Researcher: The target is an NTP pyrophosphohydrolase MazG-like domain-containing protein from the Terrabacteria group.

Target sequence: MDEFTINEMKEMQLILQEKYKDKWEGISVLAGRNKLLWMIGEIGEVIDIVKKHGDFEAAHQEDIRKDLIEELADVLMYYNDILLCYDISSEELKTAYKEKFERNMKRW

Starting nanobody: EVQLVESGGGLVQPGRSLTLSCAASGFAVSNYGMGWYRQAPGKQRELVAAIGKRLTVYADSVKGRFTISRDNAKNSIYLQMNSLRPEDTALYYCAAIDADAVKFYWGQGTQVTVSS

The predicted pose of the binder on its target:
């Protein structure tokens, strides 16, 4: 069951951006490229955990799994920052995702 | 037109309680993340509490003492402030978070002063 919506995640990112507005680059179209780079960096952190410990340990060992989930949450935070930077609404994303899903389900 | 109007501020003694109210117009509070912020003189405005559809967040300094709530029928949010301390003295702002427009909407603020 989806109890944590994209819109709520974007709201949480805006709360963080407001708190750190004097320190962080912020949310703008011009900042979007940097957010993409930071997300790639966080994906690198996820990869490092799996590479260091192996697939099974990353999925099942309590402390390693916790680290994996935390890094995946960081990836998702930057993903939502990107949505904000390019003014992509949660509705636009939902529509695109559903259309892509339907295309992938069809044969022709 | 989005408007937020705070009320309920005042002067109170330490240890007492206050309830702040924020009446919204131009949108439904059920559709937006809502929050209370505060600004003490010479300091930056800081988050006190926020409420989304299912999630609430509190600043560490107010956890256990303050409670944010939403009344969709009155299109309002509230902040119950218990066990007030002098450091809670600030101008308290209601905020609405519009993630699609990437902006906050702010009220004018209501003053809370906690002093002997």
């Amino acid at each position: 069951m989806d109890e944590f919506t994209i819109n709520e995640m974007k709201e949480m990112q805006l709360i963080l951006q407001e708190k750190y507005k004097d320190k962080w680059e912020g949310i703008s179209v011009l900042a979007g490229r940097n957010k993409l780079l930071w997300m790639i960096g966080e994906i690198g952190e996820v990869i490092d955990i799996v590479k260091k410990h192996g697939d099974f340990e990353a999925a099942h060992q309590e402390d390693i799994r916790k680290d994996l989930i935390e890094e995946l949450a960081d990836v998702l935070m930057y993903y939502n920052d990107i949505l904000l930077c390019y003014d992509i609404s949660s509705e636009e994303l939902k529509t695109a995702y559903k259309e892509k899903f339907e295309r992938n389900m069809k044969r022709w | 037109e989005v408007q937020l109007v705070e009320s309920g501020g005042g002067l109170v003694q330490p240890g007492r309680s206050l309830t702040l109210s924020c009446a919204a117009s131009g949108f439904a509070v059920s559709n937006y993340g809502m929050g209370w912020y505060r600004q003490a003189p010479g300091k930056q405005r800081e988050l006190v509490a926020a409420i989304g559809k299912r999630l609430t967040v509190y600043a560490d300094s107010v956890k256990g003492r303050f409670t944010i709530s939403r009344d969709n029928a009155k299109n309002s949010i509230y902040l119950q402030m218990n066990s007030l301390r002098p450091e809670d003295t600030a101008l308290y702002y209601c905020a609405a978070i519009d993630a699609d427009a990437v902006k906050f909407y702010w009220g004018q603020g209501t003053q809370v002063t906690v002093s002997s």

Modeller: Every structure and binding outcome here is computed, and none is measured.

Researcher: The first variant combines G33N in the binder's CDR1 with D100H in CDR3. G33's backbone hydrogen-bonds to target E11, while D100 forms a salt bridge with target K10 and contacts S89 and S90. Is binding tightened or loosened?

Modeller: Loosened, by the look of the prediction. No reliable pose emerges, and neither mutation can be blamed alone.

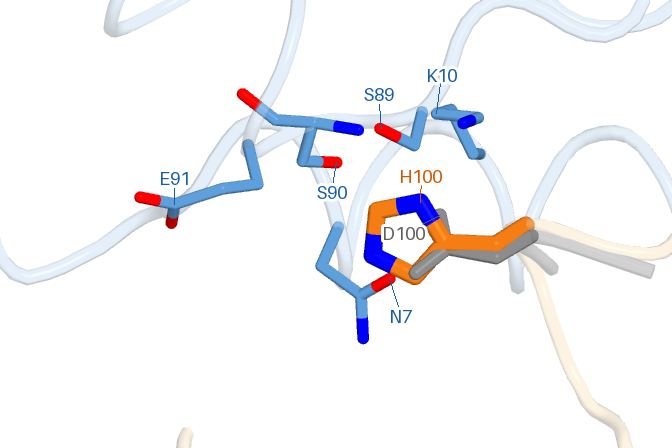
D100H is overlaid on the earlier pose near target K10, S89 and S90, with the old side chain gray, the new orange and the target blue. The close-ups each come from a single predicted structure, whose polar contacts are dashed; the description keeps to bonds found in a majority of the models.

Researcher: Binder R54, in CDR2, rests against target E3 and makes a backbone hydrogen bond to E8. Is the R54N variant a stronger binder?

Modeller: Yes, it is predicted to be stronger, so R54N carries forward. Asparagine keeps that bond and adds hydrogen bonds to E8 and the E3 backbone. These probably outweigh binder K53's lost bond to E8.

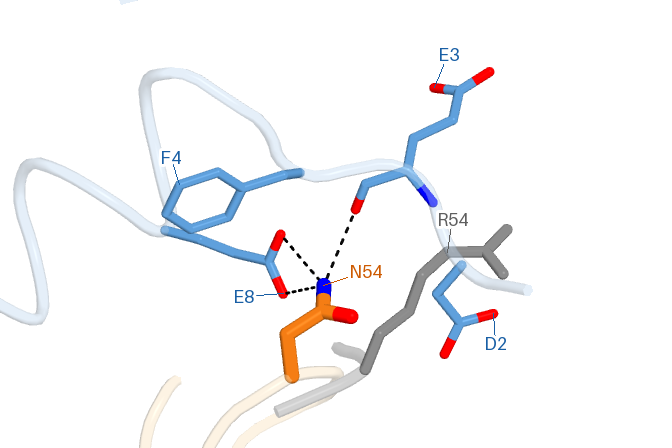
R54N is shown beside target E3 and E8.

Researcher: Binder N31 in CDR1 grazes target N7 and E11, and L55 in CDR2 leans on target M12. Would you keep or drop a variant with N31Q and L55Q?

Modeller: Drop it; predicted binding suffers badly, with no dependable pose. Putting a polar amide beside methionine may be responsible, but the mutations aren't separated.

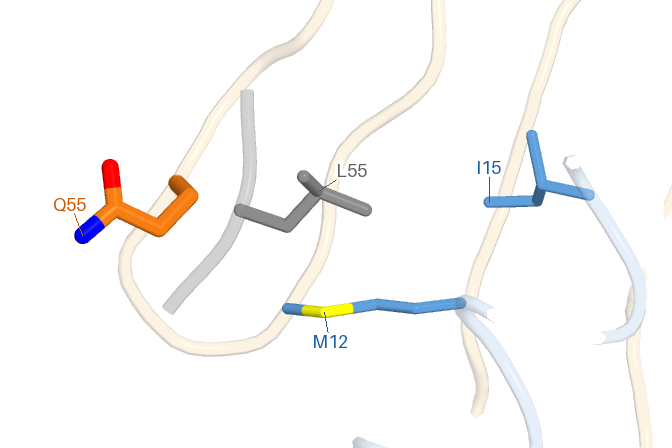
L55Q is overlaid on the earlier pose near target M12 and I15.

Researcher: Binder N54 bonds to target E3 and E8, and F104 in CDR3 lies against target L14 and E18. What happens with N54I and F104V?

Modeller: Modelled binding deteriorates sharply, and the binder's placement becomes uncertain. Isoleucine lacks asparagine's hydrogen-bonding amide and valine lacks phenylalanine's reach, so either could contribute.

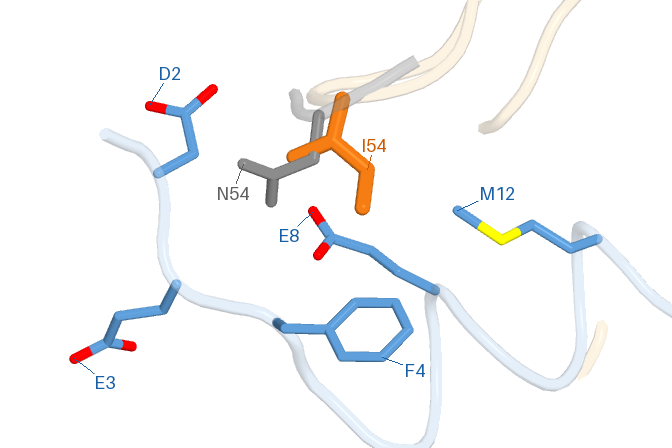
N54I is shown with target E3, F4 and E8.

Researcher: F104M alone replaces that ring against target L14 and E18. Does binding go down?

Modeller: Yes, it goes down in the prediction. Methionine retains E18, which binder framework residue W106 now also contacts, but loses L14. A flexible chain may cover this helix less well than the ring.

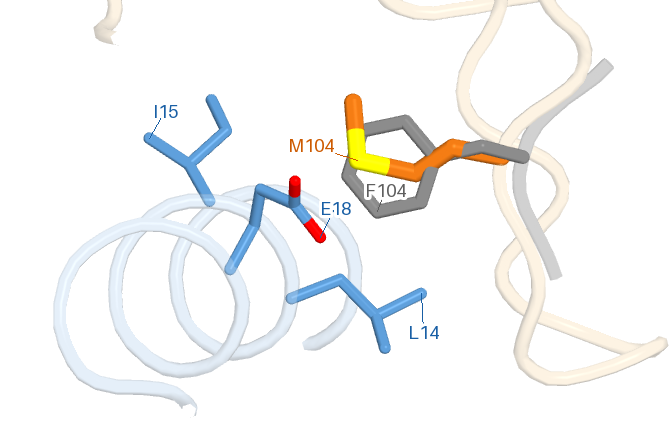
F104M is shown beside target L14, I15 and E18.

Researcher: Neither binder G52 in CDR2 nor K103 in CDR3 has a steady target contact. Would G52L with K103R bind more weakly or more strongly than the best design so far?

Modeller: More strongly, the prediction suggests, and both carry forward. Leucine settles against target E8, E11 and M12, while arginine only brushes L14. Filling empty space plausibly helps, though neither mutation is tested alone.

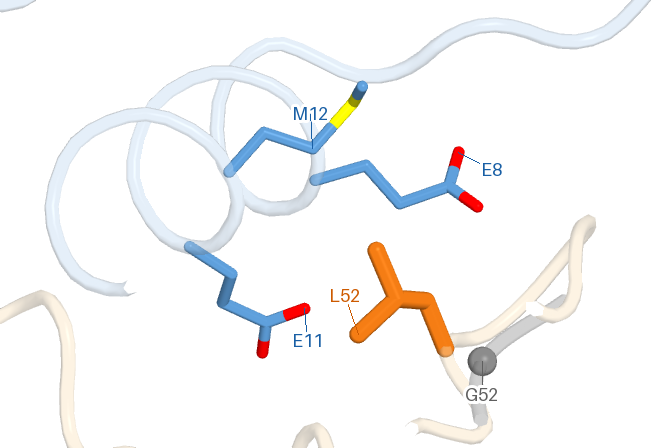
G52L is shown among target E8, E11 and M12.

Researcher: L52I reshapes the side chain touching those three target residues. Is binding tightened or loosened?

Modeller: Loosened, as modelled. Isoleucine keeps all three and adds target I15, but binder N54 loses its hydrogen bonds and packing with E8. Branching nearer the backbone may disturb the loop.

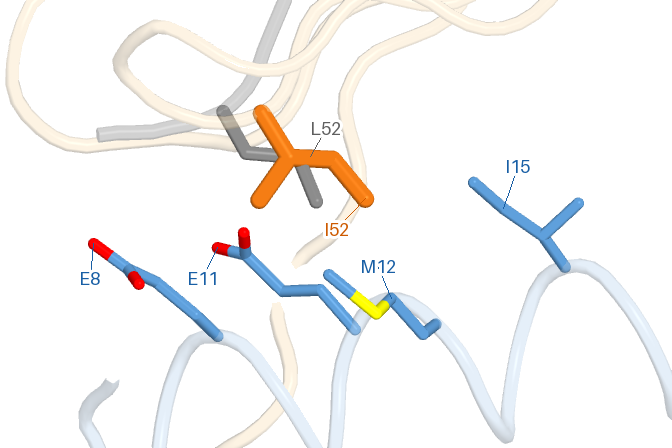
L52I is shown with target E8, E11, M12 and I15.

Researcher: Binder D100 pairs with target K10 and sits against S89. Is the D100N variant a stronger binder?

Modeller: No, it is predicted to bind about as well, so D100 stays. The neutral amide only skims these residues and their neighbours, suggesting that the salt bridge adds little overall.

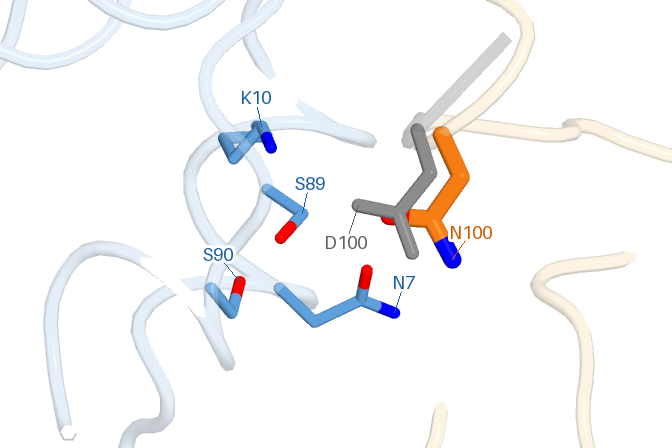
D100N is shown near target K10 and S89.

Researcher: Another variant combines D100N, at that same salt bridge, with K53S in CDR2. K53 lightly touches target E3, T5 and E8. Keep it or drop it?

Modeller: Either way; computed binding doesn't shift, and the best design so far stands. Serine just grazes E8, and asparagine again makes only glancing contacts. Neither charge seems essential here.

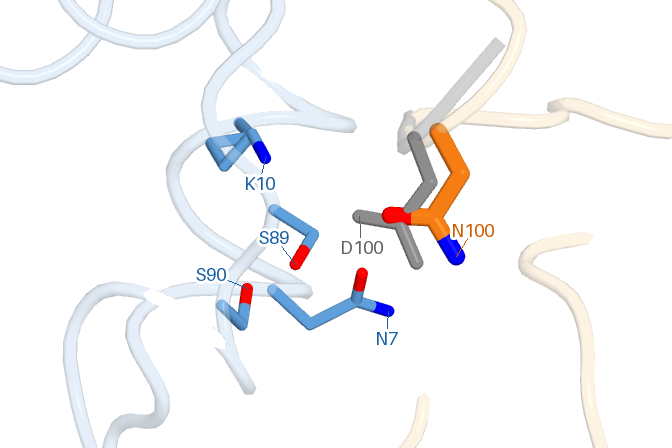
D100N is shown with target N7, K10, S89 and S90.

Researcher: Binder L52 nestles against target E8, E11 and M12. What happens with L52K?

Modeller: Binding is expected to deteriorate greatly, and no convincing pose remains. Despite the nearby glutamates, this spot probably favors nonpolar packing against their carbon chains and the methionine, where burying a charge is costly.

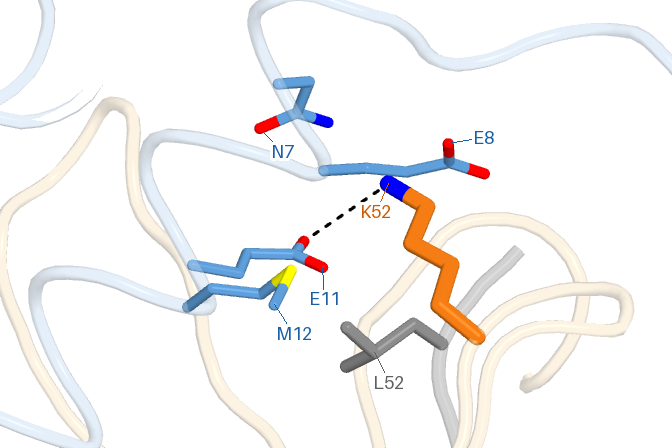
L52K is shown among target E8, E11 and M12.

Researcher: Binder L55 now only skims target F4, E8 and M12, while F104 contacts target L14 and E18. After L55Y and F104I, does binding go down?

Modeller: No, predicted binding stays level, and neither is adopted. Tyrosine presses on M12, isoleucine keeps only E18, and binder L52 loses its packing with E8. Gains and losses may cancel.

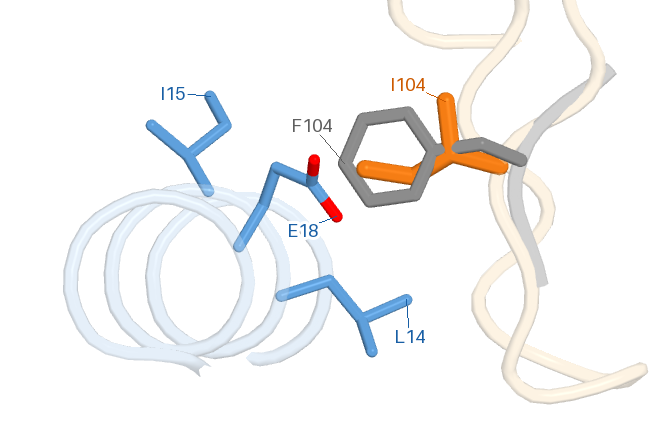
F104I is shown beside target L14, I15 and E18.

Researcher: Binder V57, in CDR2, makes no consistent target contact. Would the V57I variant be weaker or stronger?

Modeller: Stronger, according to the prediction, so V57I carries forward. Isoleucine reaches target M12, its extra carbon probably closing a small hydrophobic gap.

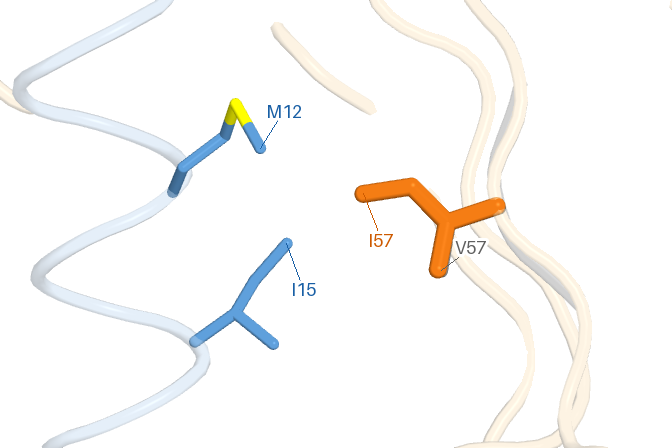
V57I is shown near target M12 and I15.

Researcher: Binder N54 sits against target E3 and E8, bonding to E8 through both backbone and side chain. With N54L, is binding tightened or loosened?

Modeller: Loosened, judging by the model. Leucine touches target D2, E3, F4 and E8 and keeps the backbone bond, while contacts elsewhere rearrange. The wider packing apparently cannot replace the amide's hydrogen bond.

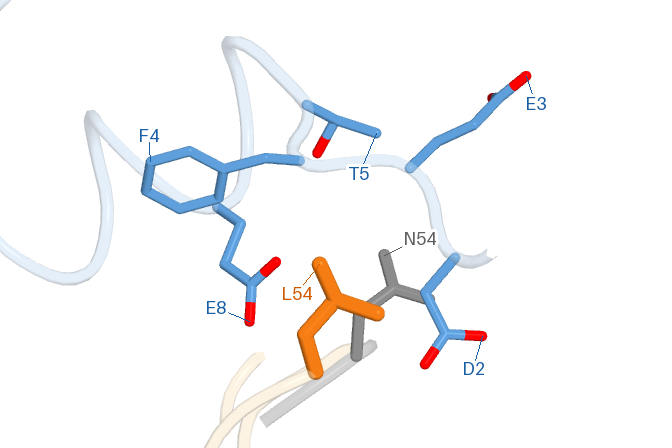
N54L is shown with target D2, E3, F4 and E8.

Researcher: Binder G33 bonds to target E11 through its backbone. Is the G33S variant a stronger binder?

Modeller: No, it is predicted to be weaker. Serine hydrogen-bonds to E11, but binder L52 loses target E11 and M12, and binder I97 in CDR3 loses target L14. Even a small side chain may wedge the surfaces apart.

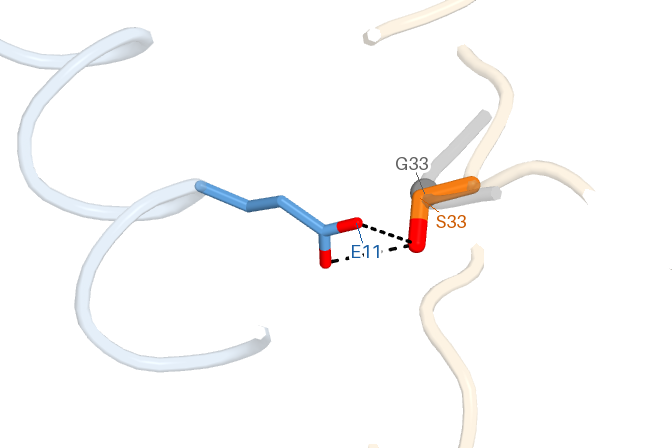
G33S is shown beside target E11.

Researcher: Binder I57 rests on target M12. Would you keep the I57L variant or drop it?

Modeller: Either way; modelled binding is about the same, so I57 stays. Leucine also reaches M12, which seems to accept either shape.

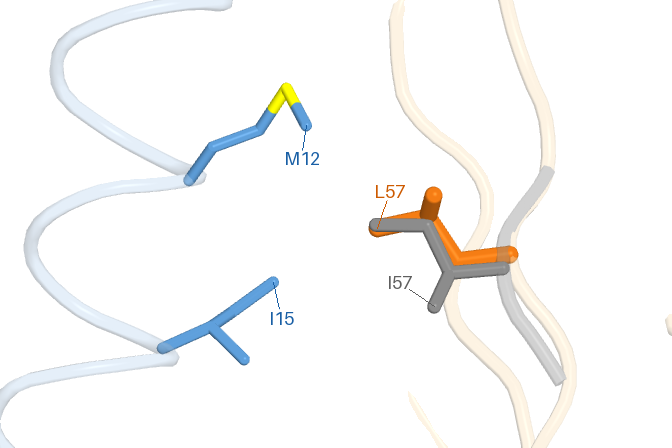
I57L is shown near target M12 and I15.

Researcher: Binder K53 now forms a salt bridge with target E3, plus packing and a backbone bond with E8, while I57 contacts target M12. What happens with K53H and I57F?

Modeller: Predicted binding deteriorates. Histidine merely brushes E8, phenylalanine finds no steady contact, and some packing elsewhere disappears. Either ring could be a poor fit.

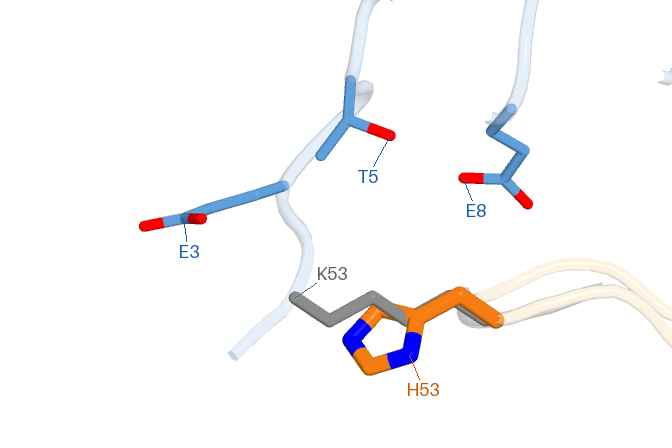
K53H is shown with target E3, T5 and E8.

Researcher: In the binder's CDR3, D98 grazes target L14, and F104 covers target L14, I15 and E18. After D98N and F104L, does binding go down?

Modeller: No, it stays level in the model, and neither carries forward. Asparagine still grazes L14, while leucine holds L14 and E18 without I15, perhaps preserving enough of the ring's coverage.

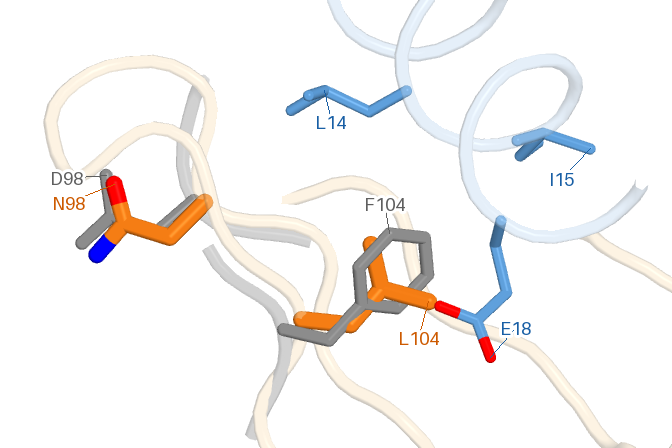
F104L and D98N are shown with target L14, I15 and E18.

Researcher: Binder L55 now lies against target F4. Would the L55I variant be weaker or stronger than the best design so far?

Modeller: Probably neither; the predictions are roughly equal, and L55 stays. Isoleucine keeps F4 and adds a backbone bond to target E8, while binder D100 regains target S89. The contacts don't explain why no benefit follows.

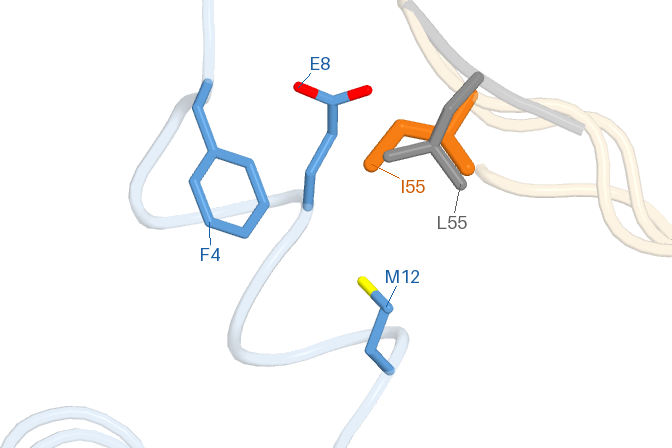
L55I is shown beside target F4, E8 and M12.

Researcher: L55E replaces that same leucine against target F4. Is binding tightened or loosened?

Modeller: Greatly loosened in the prediction, with no trustworthy pose. A carboxylate probably suits target F4 and M12 poorly and may be repelled by E8.

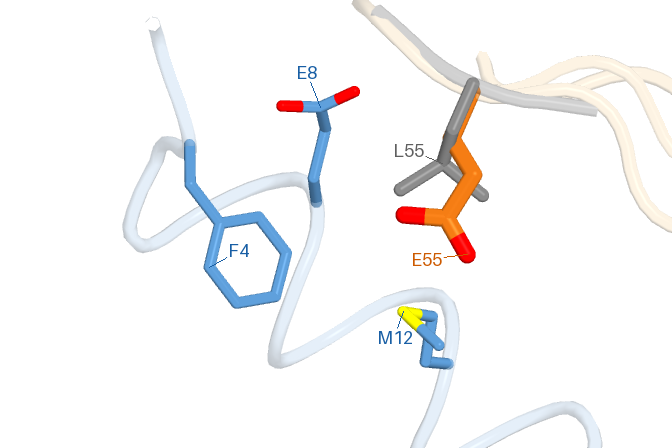
L55E is overlaid on the earlier pose near target F4, E8 and M12.

Researcher: Which design is best overall?

Modeller: The one carrying G52L, R54N, V57I and K103R. It is predicted to bind far better than the start, with moderate confidence in its interface.

Final sequence: EVQLVESGGGLVQPGRSLTLSCAASGFAVSNYGMGWYRQAPGKQRELVAAILKNLTIYADSVKGRFTISRDNAKNSIYLQMNSLRPEDTALYYCAAIDADAVRFYWGQGTQVTVSS

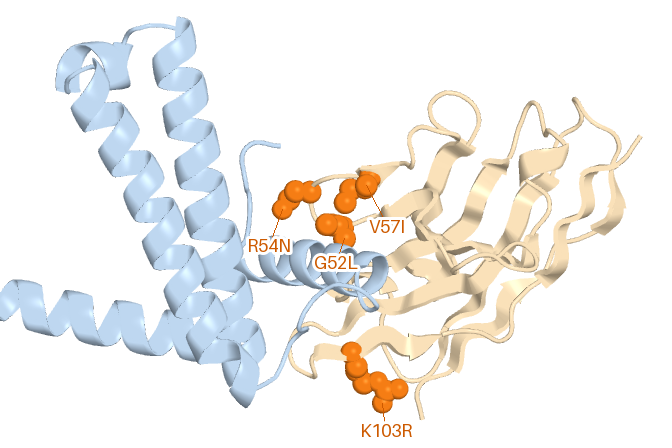
The final complex shows the target in pale blue and the binder in pale orange, with changed side chains as orange spheres.

Researcher: What does this target want from a binder?

Modeller: The predictions favor a CDR2 that combines nonpolar packing around target F4 and M12 with hydrogen bonds to E8. That means leucine at binder position 52, asparagine at 54, and leucine or isoleucine at 55 and 57. In CDR1, they favor glycine at 33, next to target E11.

In CDR3, they favor phenylalanine at 104, or possibly leucine, over target L14 and E18. Binder I97, A99 and V102 also supply packing but are never varied, while D100's charge appears dispensable.

They argue against lysine or isoleucine at 52, leucine at 54, glutamate at 55, serine at 33 and methionine at 104. An added contact seems a poor trade when it costs the hydrogen bonds or packing already in place.